Target, thiamine diphosphokinase from Thermotogae: MDVIVAADSGAEKLRELERPPEILVGDMDSISPATLEWCRKSGTQILIFPPEKDDTDTTLAIKILYERGALEVDIFGASGRREDHFLATLFSIYGADANMKLLITEENFQAGLIRSDSRTIMEAIEGETWSFLPFGSGLPVVTLEGFKYPLEGQTLDYTRPLGVSNVATGSLVKVMCRGGALLYFRWLKEF

Starting nanobody: EVQLVESGGGLVQPGGSLRLSCAASGRTPRLLGMAWFRQAPGQEREFVAGIEWYLDSILYADSVRGRFTNSRDNSKNTLYLQMNSLRAEDTAVYYCAASQIYDDGGKPTPEEMDYWGQGTLVTVSS

This is the structural model for those sequences.
Amino acid sequence: MDVIVAADSGAEKLRELERPPEILVGDMDSISPATLEWCRKSGTQILIFPPEKDDTDTTLAIKILYERGALEVDIFGASGRREDHFLATLFSIYGADANMKLLITEENFQAGLIRSDSRTIMEAIEGETWSFLPFGSGLPVVTLEGFKYPLEGQTLDYTRPLGVSNVATGSLVKVMCRGGALLYFRWLKEF
Amino acid sequence: EVQLVESGGGLVQPGGSLRLSCAASGRTPRLLGMAWFRQAPGQEREFVAGIEWYLDSILYADSVRGRFTNSRDNSKNTLYLQMNSLRAEDTAVYYCAASQIYDDGGKPTPEEMDYWGQGTLVTVSS
């Protein structure tokens, strides 16, 4: 929550929220000149890369923040353009140091990584849709609690999307994961 | 705020050498790059040499390649420009500049620089 990375037009929402990002990445095609100037005047560090180097810009931003000791990073604007760029961002998150907690925040969802051999408790709101997908190497053995469709020691593989479209039943959810990592999506209630 | 102070300018004969220094202070961890620019009388500032902090890349203008060497000392937050084989056309005020912008498309431009030093005069004359 302390450190923000904006991708392209993701900075527009941050300007509305008056939350200047630490780093702005992208080709700057979809950001208004006023928002770009606002970032610059706010001290935002700006990494300009052509679209074909999307892996390079996000990876560099994560590297810079890790070297500066940032352990919790929120990324705005990672989705809403090409889906292959969004997937590349997820790979950059997977490849980041395991001590970093990297969260993608968009208007209607949050996404993040649950690393192998972990037990994670997250805040939820009853009725939210959550999905869990295997991600990376290995096949995770997953326990989900606090959901309408719980799992207990269930192996998730890439051909069986058993964790998709679950529903939170209260204010906390618990995820236990062994033998592989999980990508999660938390679909926020409408604003 | 970042502050940049140049030193090392002076009068030198053609073929001679000078070493410029730029000491950076303040919020230097937020910099993505530093560069040397120069401005001859009646001309616009032009790029001379630059360093990007995190990609460890060093860039030179074609006019100085092979004669100038750009380097830094991270322990002192100091950027150096070693200028060898100096020519009369190298006469200019040399400026240190720093930026919170990295553009993966070419040489730094003056418009991309967020911070500037006051400059140091280099005069090359026989």
């Amino acid at each position: 929550m302390d450190v923000i990375v904006a991708a392209d037009s993701g900075a527009e929402k941050l300007r509305e929220l008056e939350r200047p990002p630490e780093i702005l990445v992208g080709d700057m095609d979809s950001i208004s000149p006023a928002t770009l100037e606002w970032c610059r005047k706010s001290g935002t560090q700006i990494l300009i890369f052509p679209p074909e180097k999307d892996d390079t810009d996000t990876t560099l931003a994560i590297k810079i923040l890790y070297e500066r000791g940032a352990l919790e990073v929120d990324i705005f604007g990672a989705s809403g353009r090409r889906e292959d760029h969004f997937l590349a961002t997820l790979f950059s998150i997977y490849g980041a140091d395991a001590n970093m907690k990297l969260l993608i925040t968009e208007e209607n969802f949050q996404a993040g990584l649950i690393r192998s051999d972990s037990r994670t408790i997250m805040e939820a709101i009853e009725g939210e849709t959550w999905s869990f997908l295997p991600f990376g190497s290995g096949l995770p053995v997953v326990t989900l609690e606090g959901f309408k469709y719980p799992l207990e020691g269930q192996t998730l593989d890439y051909t069986r999307p058993l964790g998709v479209s679950n529903v939170a039943t209260g204010s906390l959810v618990k995820v236990m994961c062994r033998g592989g990592a999980l990508l999660y999506f938390r679909w926020l209630k409408e604003f | 705020e970042v502050q940049l102070v140049e030193s090392g300018g002076g009068l030198v004969q053609p073929g001679g050498s000078l070493r410029l220094s730029c000491a950076a202070s303040g919020r230097t961890p937020r910099l993505l790059g530093m560069a040397w620019f120069r401005q001859a009388p009646g001309q616009e500032r032009e790029f001379v040499a630059g360093i990007e902090w995190y990609l460890d890349s060093i860039l030179y203008a074609d006019s100085v390649r092979g004669r100038f060497t750009n380097s830094r000392d991270n322990s002192k937050n100091t950027l150096y420009l070693q200028m060898n084989s100096l020519r009369a056309e190298d006469t200019a005020v040399y400026y240190c500049a720093a930026s919170q912008i990295y553009d993966d498309g070419g040489k730094p431009t003056p418009e991309e620089m967020d911070y500037w030093g006051q400059g140091t005069l280099v005069t090359v004359s026989s």

The site centers on the target's Q45–F49 strand and its flanking loop residues G43, T44 and P50. Around it lie the loop residue E22 and the helical residues R40, S42, L60, I64 and R68. Numbering is sequential along each chain, with no antibody scheme. All structures are models, and all binding effects are computed from them rather than measured. Each trial mutates the working design, the best nanobody so far, and is compared with it.

## Trial 1: Y54E, Q100L, D114P

Y54 in CDR2 rests on target I64 and hydrogen-bonds to R68. In CDR3, Q100 bonds to the backbone of target G43 and I46, and D114 forms a salt bridge with target R40. The variant is predicted to reduce binding. It has no reliable pose, and the lost polar contacts are only a possible cause.

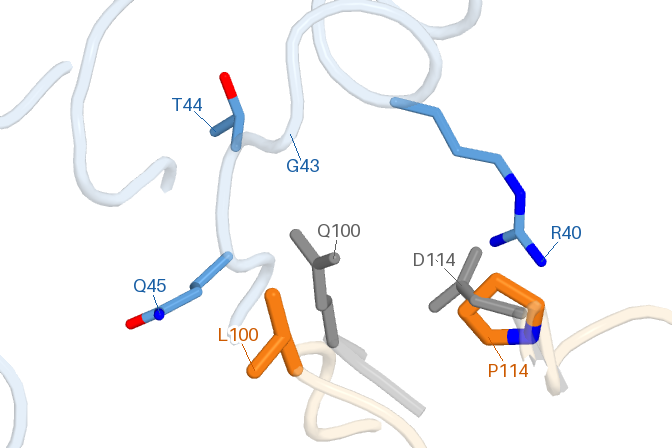
Q100L and D114P overlaid on the earlier pose near R40 and G43–Q45, with old side chains gray, new ones orange and target residues blue. Only one of the repeated predictions is pictured each time, with dashes for its possible hydrogen bonds; the discussion ignores those that don't recur across predictions.

## Trial 2: P108I

P108 in CDR3 makes no lasting contact with the target. Predicted binding under P108I is impaired. The model cannot place the variant with confidence, and the contacts offer no explanation.

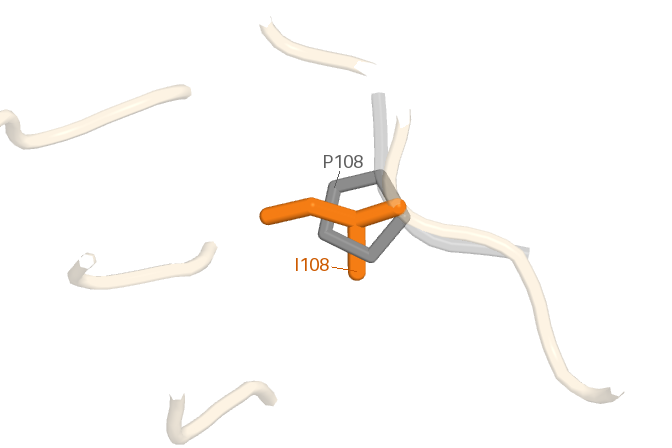
P108I overlaid on the earlier pose, with no target residue close enough to draw.

## Trial 3: I101Q

I101 in CDR3 lies against target R40 and I46. With glutamine there, the nanobody's computed hold is looser. The pose is uncertain, but a polar amide is probably a poor match for I46 and the hydrocarbon stem of R40.

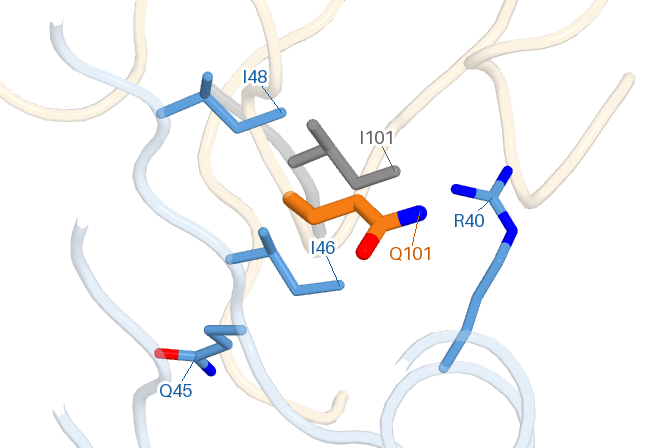
I101Q overlaid on the earlier pose beside target R40, Q45, I46 and I48.

## Trial 4: R30L, L32F, D114N

In CDR1, R30 forms a salt bridge with target E22 and hydrogen-bonds to G43 and Q45, while L32 leans on target Q45 and L47. D114 pairs with target R40. In the model, this variant looks like a worse binder than the working design. No dependable pose emerges. Removing the charges behind both salt bridges may hurt, as may the bulkier phenylalanine.

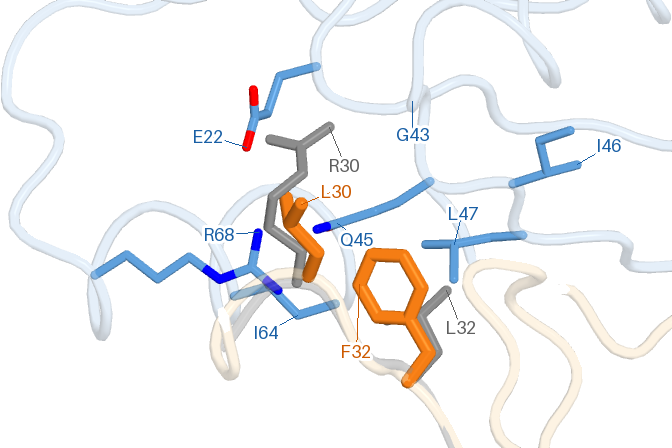
R30L and L32F overlaid on the earlier pose near target E22, G43, Q45 and L47.

## Trial 5: G105N

G105 in CDR3 has no consistent partner on the target. G105N is expected to reduce binding. The variant's placement is unclear, and no lost contact accounts for the drop.

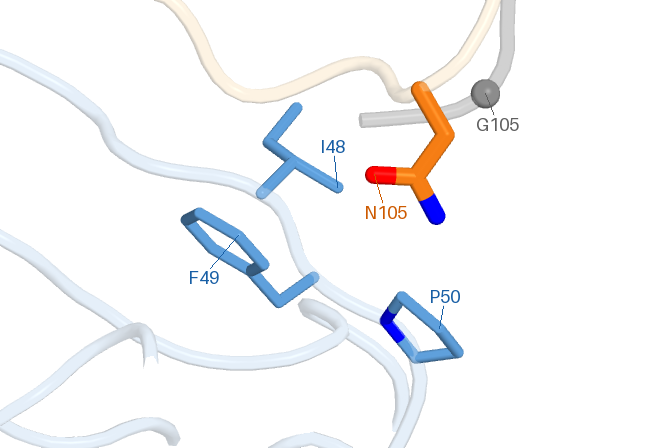
G105N overlaid on the earlier pose beside target I48, F49 and P50.

## Trial 6: P29S, Q100R, D104A

The backbone of P29 in CDR1 hydrogen-bonds to target R68, and Q100 engages target G43 and I46. D104 in CDR3 pairs its backbone with target I48, touches F49 and forms a salt bridge with K53. Predicted binding is improved, and this variant becomes the working design.

R100 keeps the I46 backbone bond, lies against G43 and reaches the backbone of target R40. A104 retains the I48 and F49 contacts but gives up the salt bridge. S29 loses R68, which now sits near the like-charged binder R30. Arginine's reach may outweigh these costs, although the three mutations cannot be separated here.

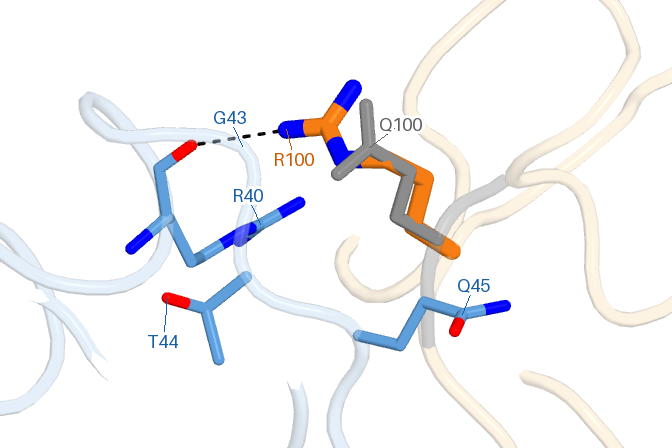
Q100R beside target R40, G43, T44 and Q45.

## Trial 7: R100N

R100 now contacts target R40, G43 and I46. Asparagine here gives a looser predicted hold. No trustworthy pose results, but the shorter side chain probably cannot reach the backbone carbonyls available to arginine.

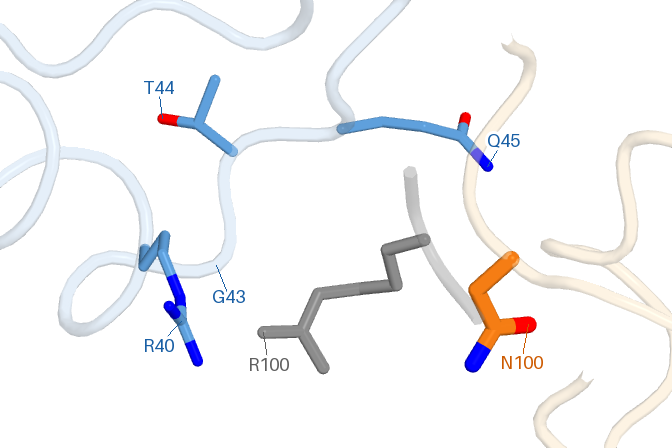
R100N beside target R40, G43, T44 and Q45.

## Trial 8: R100K, I101A, A104G

R100 bonds to the target backbone, I101 rests against target R40, I46 and I48, and A104 meets target I48 and F49. Computationally, the variant looks like a far worse binder. Its pose is unresolved. Lysine keeps the charge but lacks arginine's spread of hydrogen-bond donors, and the other mutations strip away nonpolar surface, so the losses may compound.

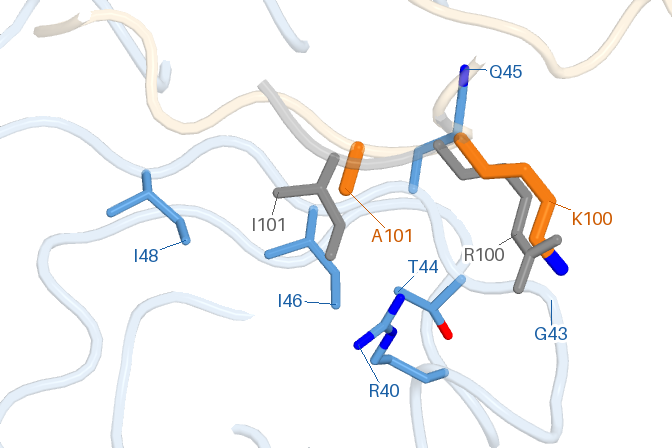
R100K and I101A overlaid on the earlier pose near target R40, G43, I46 and I48.

## Trial 9: I101L, Y102N, G105S

Next to I101 and its nonpolar contacts, Y102 pairs its backbone with target I46 and I48 and lies against F49. G105 just brushes target I48 and P50. These mutations are predicted to reduce binding sharply. The model settles on no firm pose. Losing the ring against F49 is a plausible cause, and leucine may favor a strand less than the β-branched isoleucine does.

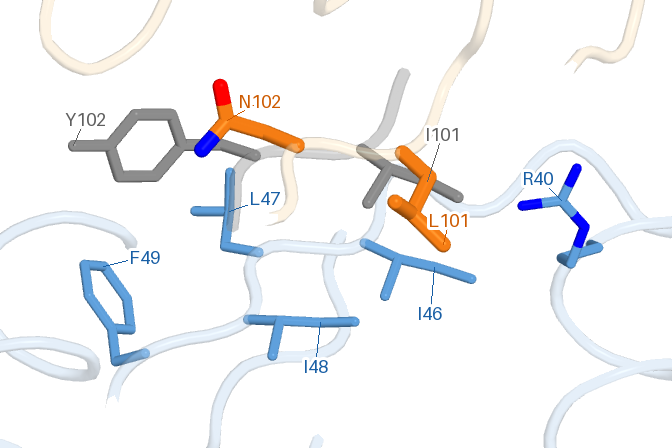
I101L and Y102N beside target R40 and I46–F49.

## Trial 10: L32S, L55N, R100L

L32 sits against target Q45 and L47, L55 in CDR2 against target L60, and R100 at target R40, G43 and I46. Modelled binding is impaired. The arrangement is uncertain, but leucine cannot make arginine's side-chain hydrogen bonds, and asparagine seems a poor partner for L60.

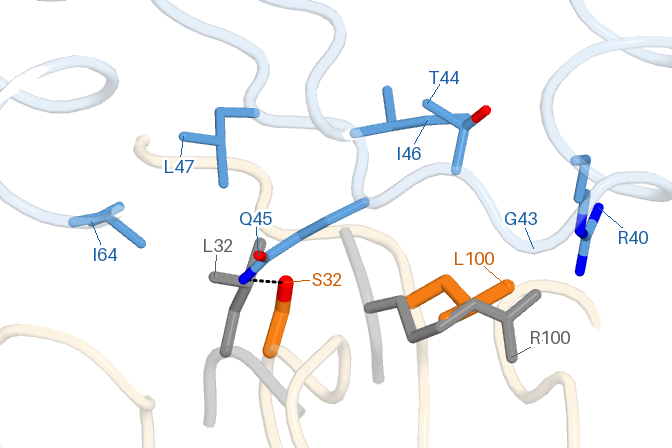
L32S and R100L near target R40 and G43–L47.

## Trial 11: L32I, R100L, A104D

L32 touches target Q45 and L47, R100 bonds to target R40 and I46, and A104 meets target I48 and F49. The computed hold with these mutations is far looser. There is no credible pose to inspect. R100L is again a suspect, and restoring the original aspartate at 104 does not rescue the combination.

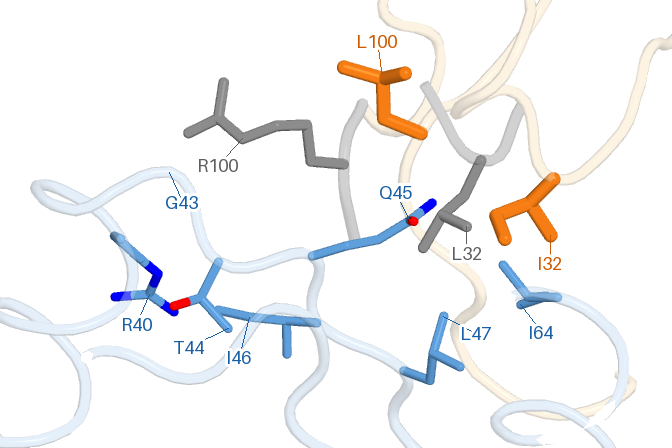
L32I and R100L near target R40 and G43–L47.

## Trial 12: Y54I

In the working design, Y54 rests on target I64 and no longer bonds to R68. The Y54I variant looks like a better binder in the model and is carried forward. I54 settles against target L47, while binder L32 loses its contact with that residue. A compact, branched hydrocarbon probably fits this nonpolar patch better than tyrosine's long ring and hydroxyl.

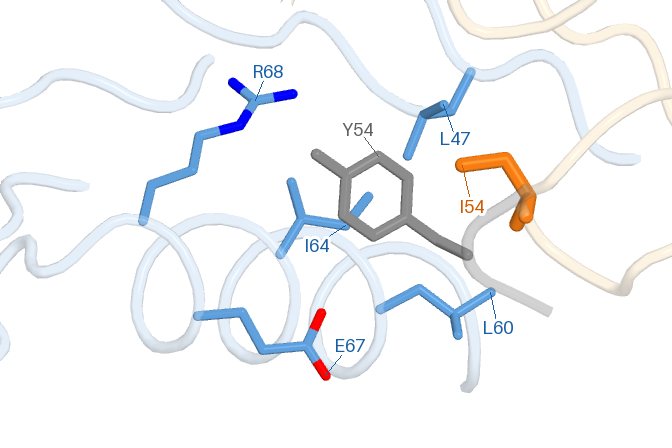
Y54I beside target L47, L60, I64 and R68.

## Trial 13: L32S, G105N, E112Q

L32 now leans only on target Q45, G105 grazes target I48, and the backbone of E112 in CDR3 hydrogen-bonds to target R40. The variant is predicted to improve binding and becomes the working design.

S32 hydrogen-bonds to Q45, N105 lightly touches I48, F49 and P50, and Q112 keeps the R40 bond. Elsewhere, S29 regains target R68, R30 moves against target G43, and R100 bonds to the backbone of target T44. R30 and R100 each give up a contact with Q45.

L32S and G105N both appear in earlier losing variants, so neither is a general improvement. With I54 covering L47, position 32 may be free to turn polar, but this trial does not isolate that effect.

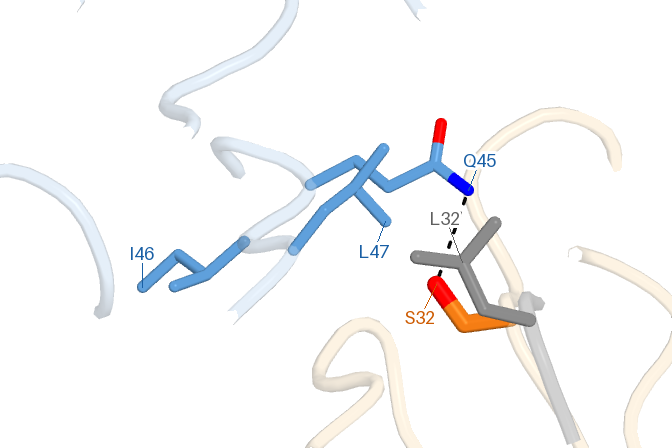
L32S beside target Q45, I46 and L47.

## Trial 14: R30L, I54T, R100L

R30 pairs with target E22 and bonds to G43. I54 lies against target L47 and L60, and the R100 side chain bonds to the backbone of target R40, G43 and T44. Predicted binding is severely impaired. The complex cannot be modelled reliably. The leucines remove both arginines' side-chain bonds and threonine offers less nonpolar surface, any of which could contribute.

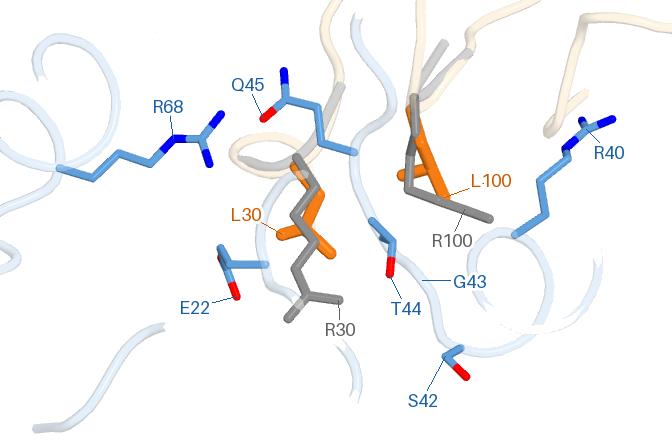
R30L and R100L overlaid on the earlier pose near target E22, R40, G43 and T44.

## Trial 15: P108I

P108 still has no steady partner on the target. With isoleucine, the predicted hold is neither tighter nor looser, and proline stays. I108 makes no regular contact either. The difference from trial 2 suggests that the effect depends on the rest of the nanobody, in a way the contacts do not reveal.

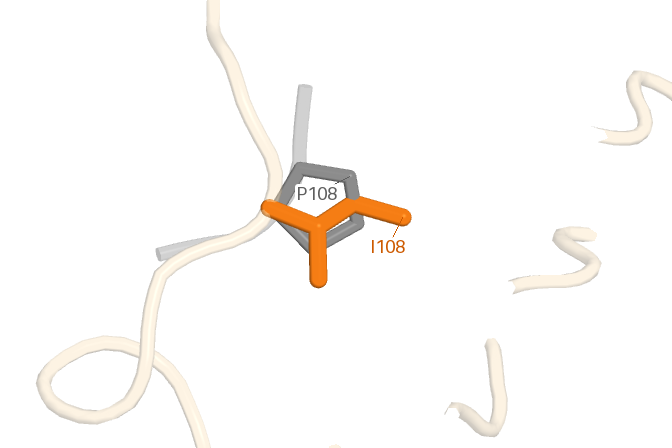
P108I, with no target residue close enough to draw.

## Trial 16: L31F, I54P, E111R

L31 in CDR1 skims target Q45, I54 covers target L47 and L60, and the backbone of E111 in CDR3 bonds to target R40. In the prediction, this variant looks like a far worse binder. It finds no convincing pose. Proline may distort CDR2, and R111 would bring a positive charge near R40.

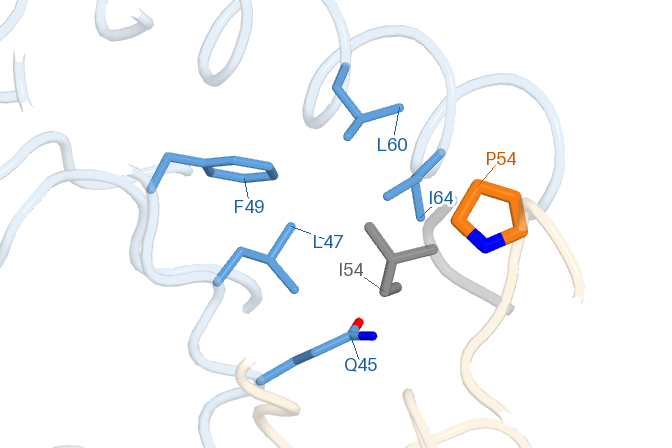
I54P overlaid on the earlier pose near target L47, F49, L60 and I64.

## What the predictions favor

The best design comes from trial 13 and carries P29S, L32S, Y54I, Q100R, D104A, G105N and E112Q. Its interface is modelled with confidence, and it is predicted to bind far better than the starting nanobody.

Final sequence: EVQLVESGGGLVQPGGSLRLSCAASGRTSRLSGMAWFRQAPGQEREFVAGIEWILDSILYADSVRGRFTNSRDNSKNTLYLQMNSLRAEDTAVYYCAASRIYDANGKPTPEQMDYWGQGTLVTVSS

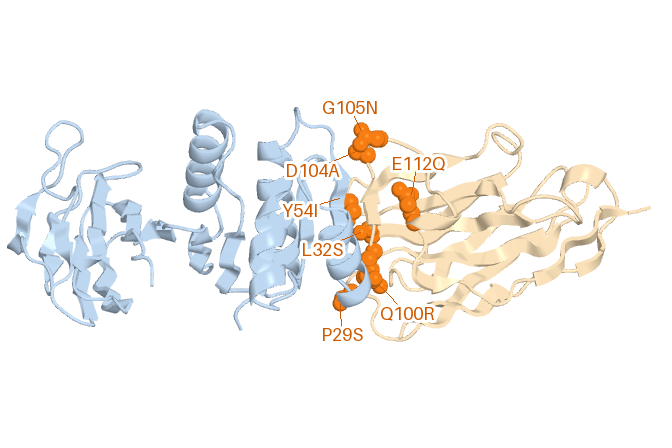
The final complex, with the target pale blue, the nanobody pale orange and the side chains that differ from the start as orange spheres.

The predictions favor a CDR3 that runs along the target strand, with binder positions 100, 102 and 104 pairing backbone to backbone with I46 and I48. Arginine is preferred at 100, where it bonds to the backbone of target R40, G43 and T44. Isoleucine suits 101, against target R40 and I46, and Y102 and A104 supply nonpolar surface for target F49.

Beside the strand, the models favor isoleucine at binder position 54 for target L47 and L60. In that setting, a serine at 32 can bond to target Q45. Binder R30 and D114 provide opposite charges for target E22 and R40, although neither is tested alone.

The clearest changes to avoid are asparagine at 100 and glutamine at 101, each of which lowers predicted binding by itself. Other warnings come only from combined mutations: leucine or lysine at 100, loss of the ring at 102, glutamate, threonine or proline at 54, and removal of the charges at 30 and 114.